Engineer: The target is a toprim domain-containing protein from Pseudomonas, possibly a single domain of it.

Target sequence: YSPTIVLTHVAANEGDKAGIRKGMTYKGDGWEPTGQTYEKNDRVYIVEGIFHAIALWLAGYKVIASISANNFPWRILEENKGKLITWIIALDDDPAAHAVIPKYLAGIRKRGEIGWVA

Starting minibinder: MKKINKKEYLKLEKEFQEKMKVFAKFAKKGLSNLSEKELDELEDLIEELTEMRDIMINYRKENQ

Predicted complex (target, then binder):
């Protein structure tokens, strides 16, 4: 797969931060690398920034970018329940992220899923 | 997929890390601050890094 399509999509999303792109919603969703799958026992990192997500993906990790500290990819988690996936919260080290991390961790666990903080 | 030996893998990993430093420069600048020329350069860089990533992942999988 050509990463050019992925980057063009990412660049368009960054430029349209105030809007929702066709086929993607801001709330409960996130940016995913093209072709990423979710398998039993996977470890999936949740980061805020798109460049951080691309870097992790290039290093061989499974990753989702939330785009905002006030958003978590609940849709993707819900679609993949029961696979024993470990959802690893690795948001930015700032006050906005620190304020929401306990909420997201509790939300993962309330859904009966495995959550960790990086 | 291109198969490589351990010597080639170590060289590739070193080259990958050097190119990741260039990626980090783009990341620090931010997408909204990149010119169209810089976006083209970044897309080419990501494509190259993806190819290197795939080769390295395959090596690690085959040499577990």
């Amino acid at each position: 797969y050509s990463p050019t399509i992925v980057l063009t999509h990412v660049a368009a999303n960054e430029g349209d931060k105030a809007g929702i792109r066709k086929g993607m919603t801001y709330k409960g969703d996130g940016w995913e690398p093209t072709g990423q799958t979710y398998e039993k026992n996977d470890r999936v990192y949740i980061v805020e920034g798109i460049f951080h997500a691309i870097a992790l993906w290039l290093a061989g990790y499974k990753v989702i970018a939330s785009i905002s500290a006030n958003n978590f990819p609940w849709r993707i988690l819900e679609e993949n329940k029961g696979k024993l996936i470990t959802w690893i919260i690795a948001l930015d080290d700032d006050p906005a992220a620190h304020a929401v991390i306990p909420k997201y961790l509790a939300g993962i666990r309330k859904r009966g899923e495995i959550g960790w903080v990086a | 997929m291109k198969k490589i030996n351990k010597k080639e893998y170590l060289k590739l990993e070193k080259e990958f890390q050097e190119k990741m430093k260039v990626f980090a420069k783009f990341a620090k600048k931010g997408l909204s601050n990149l010119s169209e020329k810089e976006l083209d350069e970044l897309e080419d860089l990501i494509e190259e890094l993806t190819e290197m990533r795939d080769i390295m992942i395959n090596y690690r999988k085959e040499n577990q």

Analyst: All structures here are modeled, so every effect on binding is a prediction rather than a measurement.

Engineer: The first round makes Ile46Asn in the binder's second helix. How does it compare with the starting design, our reference?

Analyst: It ranks far worse and is dropped. Ile46 only grazes the target's Leu7 and Leu58, yet with asparagine the binder has no reliable placement. A polar amide is probably costly to bury between these greasy side chains.

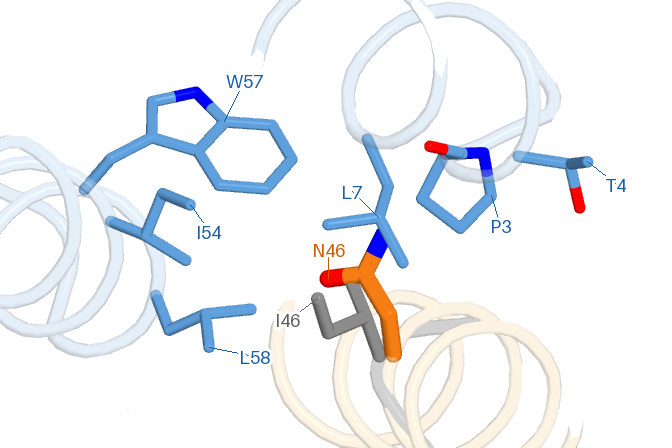
Ile46Asn is overlaid on the reference pose near the target's Leu7, Ile54 and Leu58, with the old side chain gray, the new one orange and target residues blue. Dashes in these pictures mark polar contacts in a single prediction; the text goes by what most predictions agree on, which may be fewer bonds.

Engineer: What about Phe26Tyr in the first helix, with Leu42Lys and Arg60Glu in the second?

Analyst: That combination is predicted to bind far worse, so the reference stays. The binder's Leu42 rests against the target's Leu7 and Phe51, Phe26 brushes that same phenylalanine, and Arg60 has no steady partner. The variant finds no convincing pose. Putting charged lysine on a nonpolar patch is a plausible cause, though the edits aren't separated.

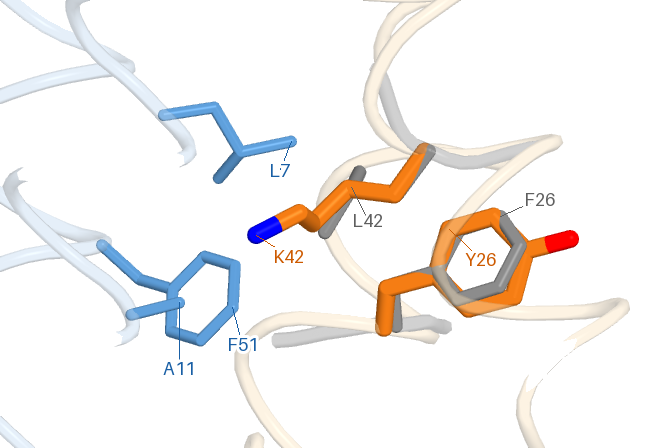
Leu42Lys and Phe26Tyr are laid onto the reference pose beside the target's Leu7, Ala11 and Phe51.

Engineer: And Phe23His alone, in the first helix?

Analyst: It is expected to reduce affinity and isn't kept. Phe23 lies against the target's Phe51, Ile54 and Ala55, while the histidine version docks uncertainly. Histidine keeps a ring but brings polar nitrogens, which likely suit this hydrophobic surface poorly.

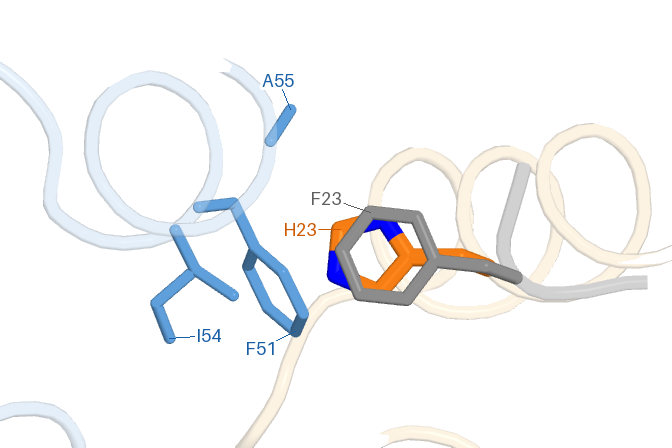
Phe23His is shown with the target's Phe51, Ile54 and Ala55.

Engineer: Suppose the second helix takes Leu42Thr, Thr50Ser and Arg53Ala.

Analyst: The trio ranks worse and is set aside. In the reference, Leu42 covers the target's Leu7 and Phe51, and Thr50 meets its Trp57. The binder's Arg53 lies along Trp57 and Leu58 and hydrogen-bonds to the tryptophan's backbone. With all three shortened, no dependable pose emerges. Lost packing or the lost bond could be responsible.

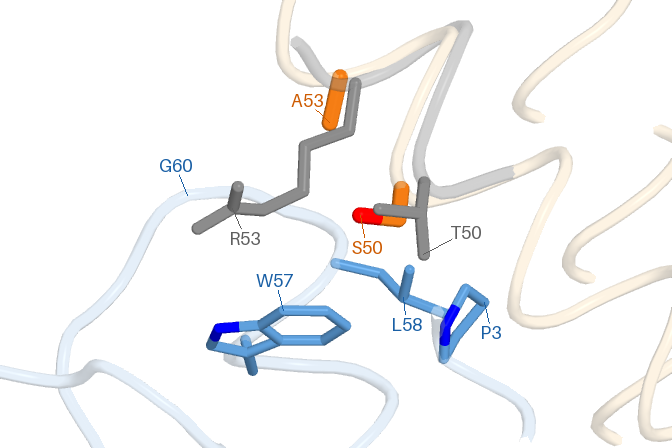
Arg53Ala and Thr50Ser are superimposed on the reference pose near the target's Trp57 and Leu58.

Engineer: What does Glu47Gln do on that helix?

Analyst: It ranks about the same, and we stay with glutamate. Glu47 leans on the target's Pro3, whereas glutamine has no lasting contact. The binder's Phe23 also loses the target's Ala55. Neither contact, nor the negative charge, seems to matter much.

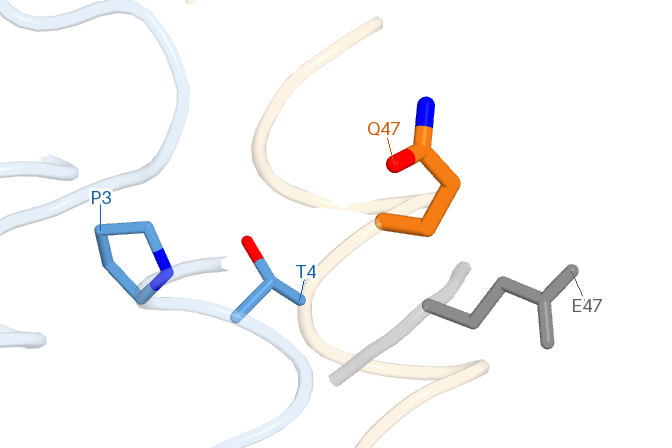
Glu47Gln appears beside the target's Pro3 and Thr4.

Engineer: How about Leu34Met in the loop between the helices, plus Met56Lys in the second helix?

Analyst: Together they are expected to enhance affinity, and this becomes the reference. Leu34 makes no steady target contact, but the longer, flexible methionine just reaches the target's Phe51. Binder position 56 stays clear of the target either way. So light a touch explains little, and neither edit can take the credit alone.

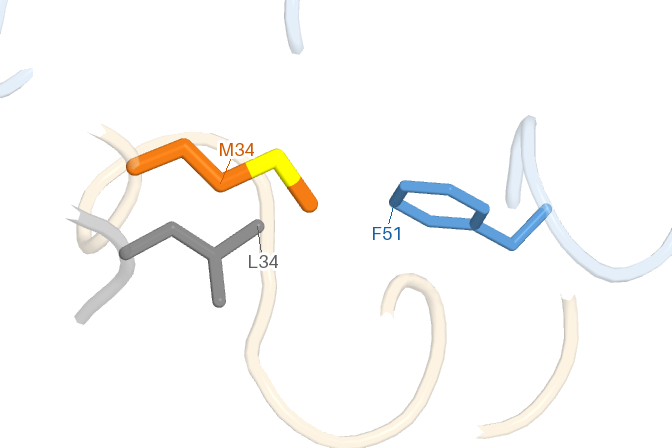
Leu34Met is drawn with the target's Phe51.

Engineer: This round makes Ile57Leu, late in the binder's second helix. What happens?

Analyst: The design is predicted to bind better, so leucine carries forward. Isoleucine only skims the target's Gly60, while leucine settles against it. Branching farther from the backbone may let it reach the surface that glycine leaves open, and leucine generally suits helices better.

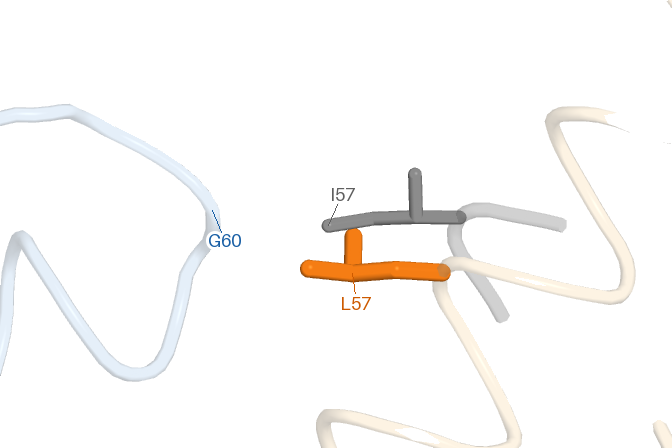
Ile57Leu is shown next to the target's Gly60.

Engineer: What if Phe26Trp, Thr50Tyr and Arg53Trp go in together?

Analyst: They rank far worse, and the reference holds. Phe26 sits at the edge of the target's Phe51, while Thr50 and Arg53 already fit against its Trp57. The variant has no trustworthy pose. The bulky rings may crowd the interface, and tryptophan can't reproduce arginine's long reach to the target backbone, but the individual effects are unknown.

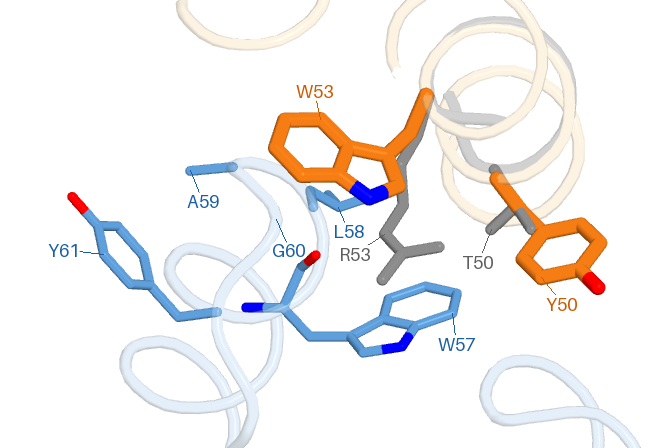
Arg53Trp and Thr50Tyr are overlaid on the reference pose around the target's Trp57, Leu58 and Gly60.

Engineer: Back in the first helix, how does Phe23Val fare?

Analyst: It ranks better and becomes the reference. Valine only grazes the target's Phe51 and Ile54, where phenylalanine pressed on both and on Ala55. The binder shifts, however. Its Phe26 now rests on the target's Phe51, its Leu31 gains the target's Ile50, and its Glu36 forms a backbone hydrogen bond with the target's Arg21, although its Leu42 leaves Leu7. A smaller side chain that remains nonpolar, unlike histidine, may let the neighbors seat better.

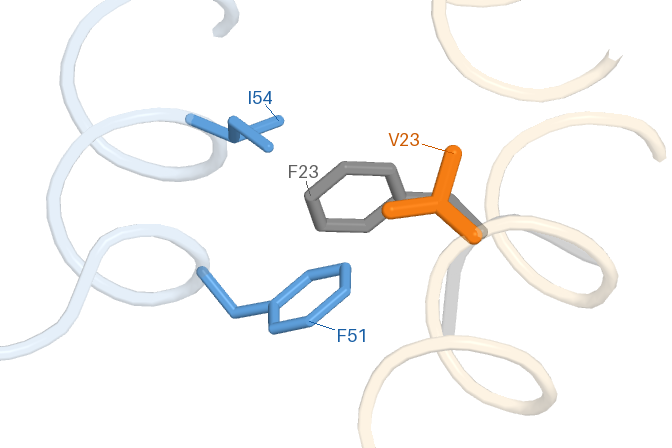
Phe23Val is shown by the target's Phe51 and Ile54, with the old binder laid onto the new pose.

Engineer: Now take Leu31Ile in the loop, with Glu36Ser and Asp40Asn in the second helix.

Analyst: This set is predicted to bind better, and all three are kept. Leu31 contacts the target's Ile20, Ile50 and Phe51; isoleucine trades Ile20 for Val10 and Ala11. The binder's Glu36 and Asp40 both form salt bridges with the target's Arg21, and their neutral replacements have no steady partners.

The pose moves again. The binder's Leu39 switches from the target's Arg21 to Ala11, its Glu43 gives up a bond to the Ile20 backbone and lies against Leu7, and its Ile46 leaves Ile20. Nonpolar packing on the target's helices may outweigh the salt bridges, though no edit is isolated.

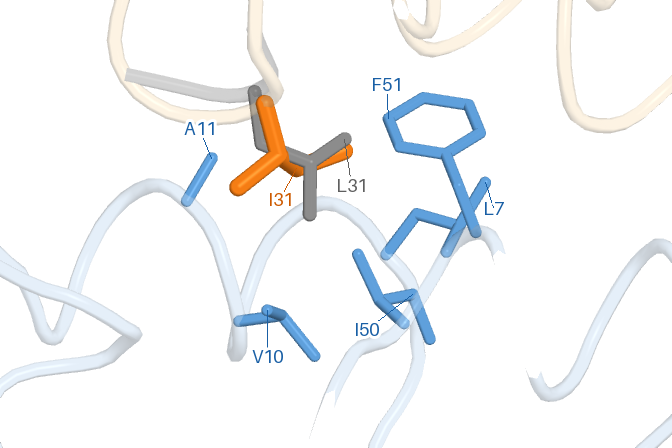
Leu31Ile is shown among the target's Val10, Ala11, Ile50 and Phe51, with the old binder superimposed on the new pose.

Engineer: What comes of Leu57Trp in the binder?

Analyst: Tryptophan is expected to reduce affinity, so leucine remains. In the current pose, leucine lightly touches the target's Ala59 and Gly60, while tryptophan holds no steady contact. Its large, rigid ring probably can't lie against this edge.

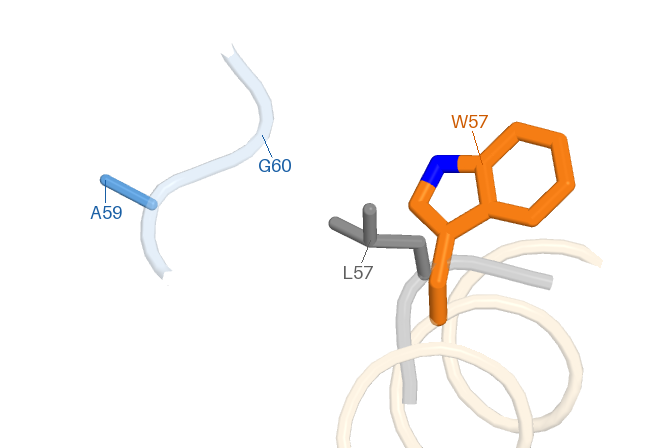
Leu57Trp appears with the target's Ala59 and Gly60.

Engineer: And the loop edits Ile31Val and Ser32Asp, combined with Leu42Lys?

Analyst: The result ranks far worse and is discarded. Ile31 nestles among the target's Val10, Ala11, Ile50 and Phe51, Ser32 skims its Glu14 and Gly15, and Leu42 again covers Leu7 and Phe51. The variant's placement is unreliable. Valine may underfill the site, aspartate may repel Glu14, and lysine may bury a charge. Both rounds containing Leu42Lys fare very poorly, but neither tests it alone.

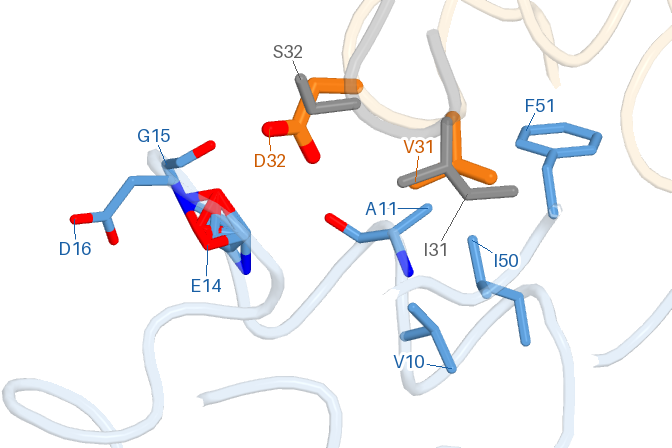
Ile31Val and Ser32Asp are laid onto the reference pose near the target's Val10, Glu14, Gly15 and Phe51.

Engineer: How does the binder do with Leu57Met?

Analyst: Predicted binding is essentially unchanged, and the reference keeps leucine. Methionine sits against the target's Gly60, where leucine brushes Ala59 and Gly60. This spot appears to accept either medium-sized nonpolar chain, both less branched near the backbone than isoleucine and slimmer than tryptophan.

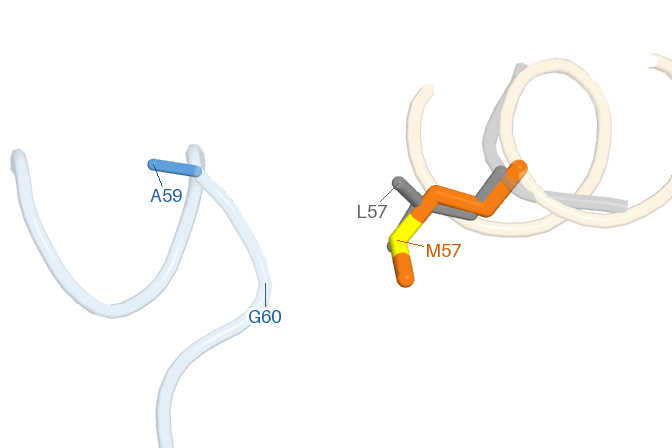
Leu57Met is drawn beside the target's Ala59 and Gly60.

Engineer: What about Glu43Leu with Ile46Arg, in the middle of the second helix?

Analyst: The pair is predicted to bind far worse and isn't adopted. Glu43 lies against the target's Leu7 and hydrogen-bonds to its backbone, while Ile46 rests on the target's Ile54. No credible pose survives the edits. Leucine's side chain can't make that bond, and arginine puts charge where even neutral asparagine fares badly, so either could contribute.

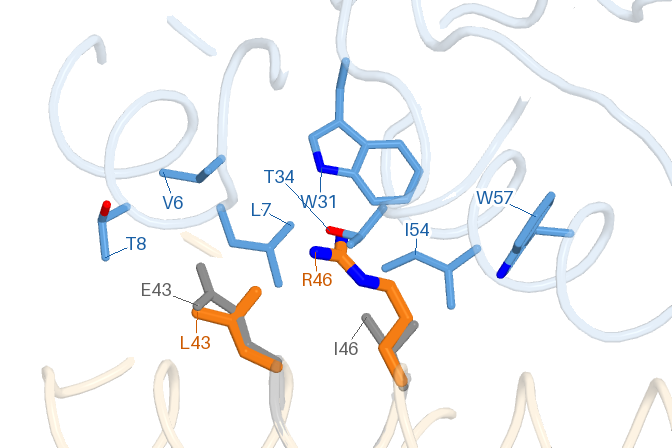
Ile46Arg and Glu43Leu are overlaid on the reference pose near the target's Leu7, Thr8, Ile54 and Trp57.

Engineer: What is the effect of Phe16Lys in the first helix?

Analyst: It is expected to reduce affinity sharply, so phenylalanine stays. Phe16 makes only glancing contact with the target's Leu58, and lysine makes nothing steady. That small loss doesn't explain the drop. The ring may also support the packing between the binder's own helices.

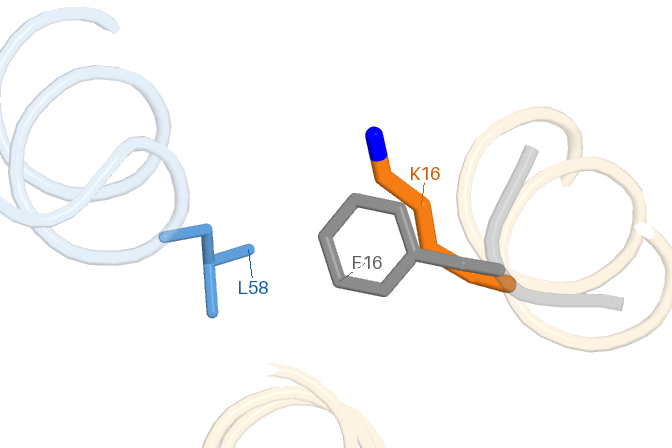
Phe16Lys is shown with the target's Leu58.

Engineer: And Glu43Arg by itself?

Analyst: It ranks far worse, leaving the reference unchanged. Arginine keeps neither glutamate's packing against the target's Leu7 nor its backbone hydrogen bond. The pose shifts, and the binder's Ile31 loses the target's Val10. Glutamate probably accepts that bond from a backbone NH, which neither an arginine nor a leucine side chain can do.

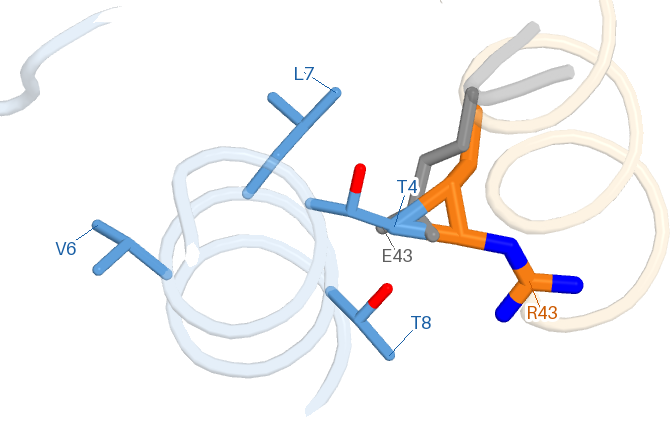
Glu43Arg appears near the target's Val6, Leu7 and Thr8.

Engineer: Which design comes out best overall?

Analyst: The one carrying Phe23Val, Leu31Ile, Leu34Met, Glu36Ser, Asp40Asn, Met56Lys and Ile57Leu. It ranks far better than the start, with a confidently predicted interface.

Final sequence: MKKINKKEYLKLEKEFQEKMKVVAKFAKKGISNMSSKELNELEDLIEELTEMRDIKLNYRKENQ

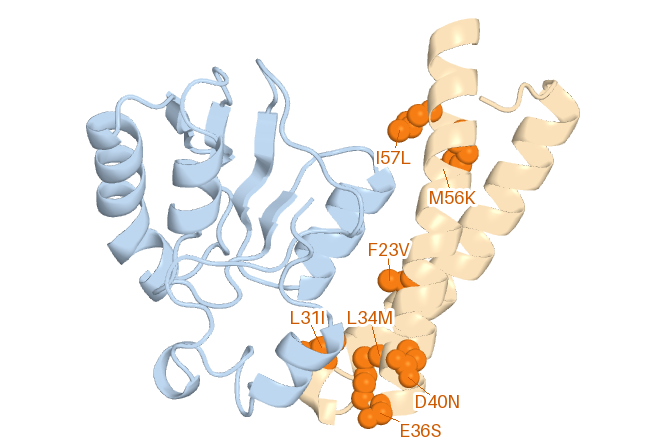
The whole final complex shows the target in pale blue and the binder in pale orange, with side chains that differ from the start as orange spheres.

Engineer: So what does this target want from a binder?

Analyst: The predictions favor nonpolar cover over its helices. The binder's Phe26, Ala27, Ile31 and Leu42 surround the target's Phe51, with Ile31 also reaching Val10, Ala11 and Ile50, and Leu42 reaching Leu7. The binder's Leu39 meets the target's Thr8 and Ala11, Ile46 meets Ile54, and Met20 and Leu49 meet Leu58.

Polar anchors complete the modeled interface. The binder's Glu43 bonds to the target's Leu7 backbone, and its Thr50 and Arg53 bond to the target's Trp57. Elsewhere on the binder, the predictions prefer small, nonpolar valine at 23, leucine or methionine at 57, and phenylalanine over lysine at 16. Salt bridges to the target's Arg21 appear dispensable.

They disfavor polar residues at binder positions 23 and 46, arginine at 43 and tryptophan at 57. Lysine at 42, and shrinking or enlarging 50 and 53, also look risky, though that evidence comes only from combined edits.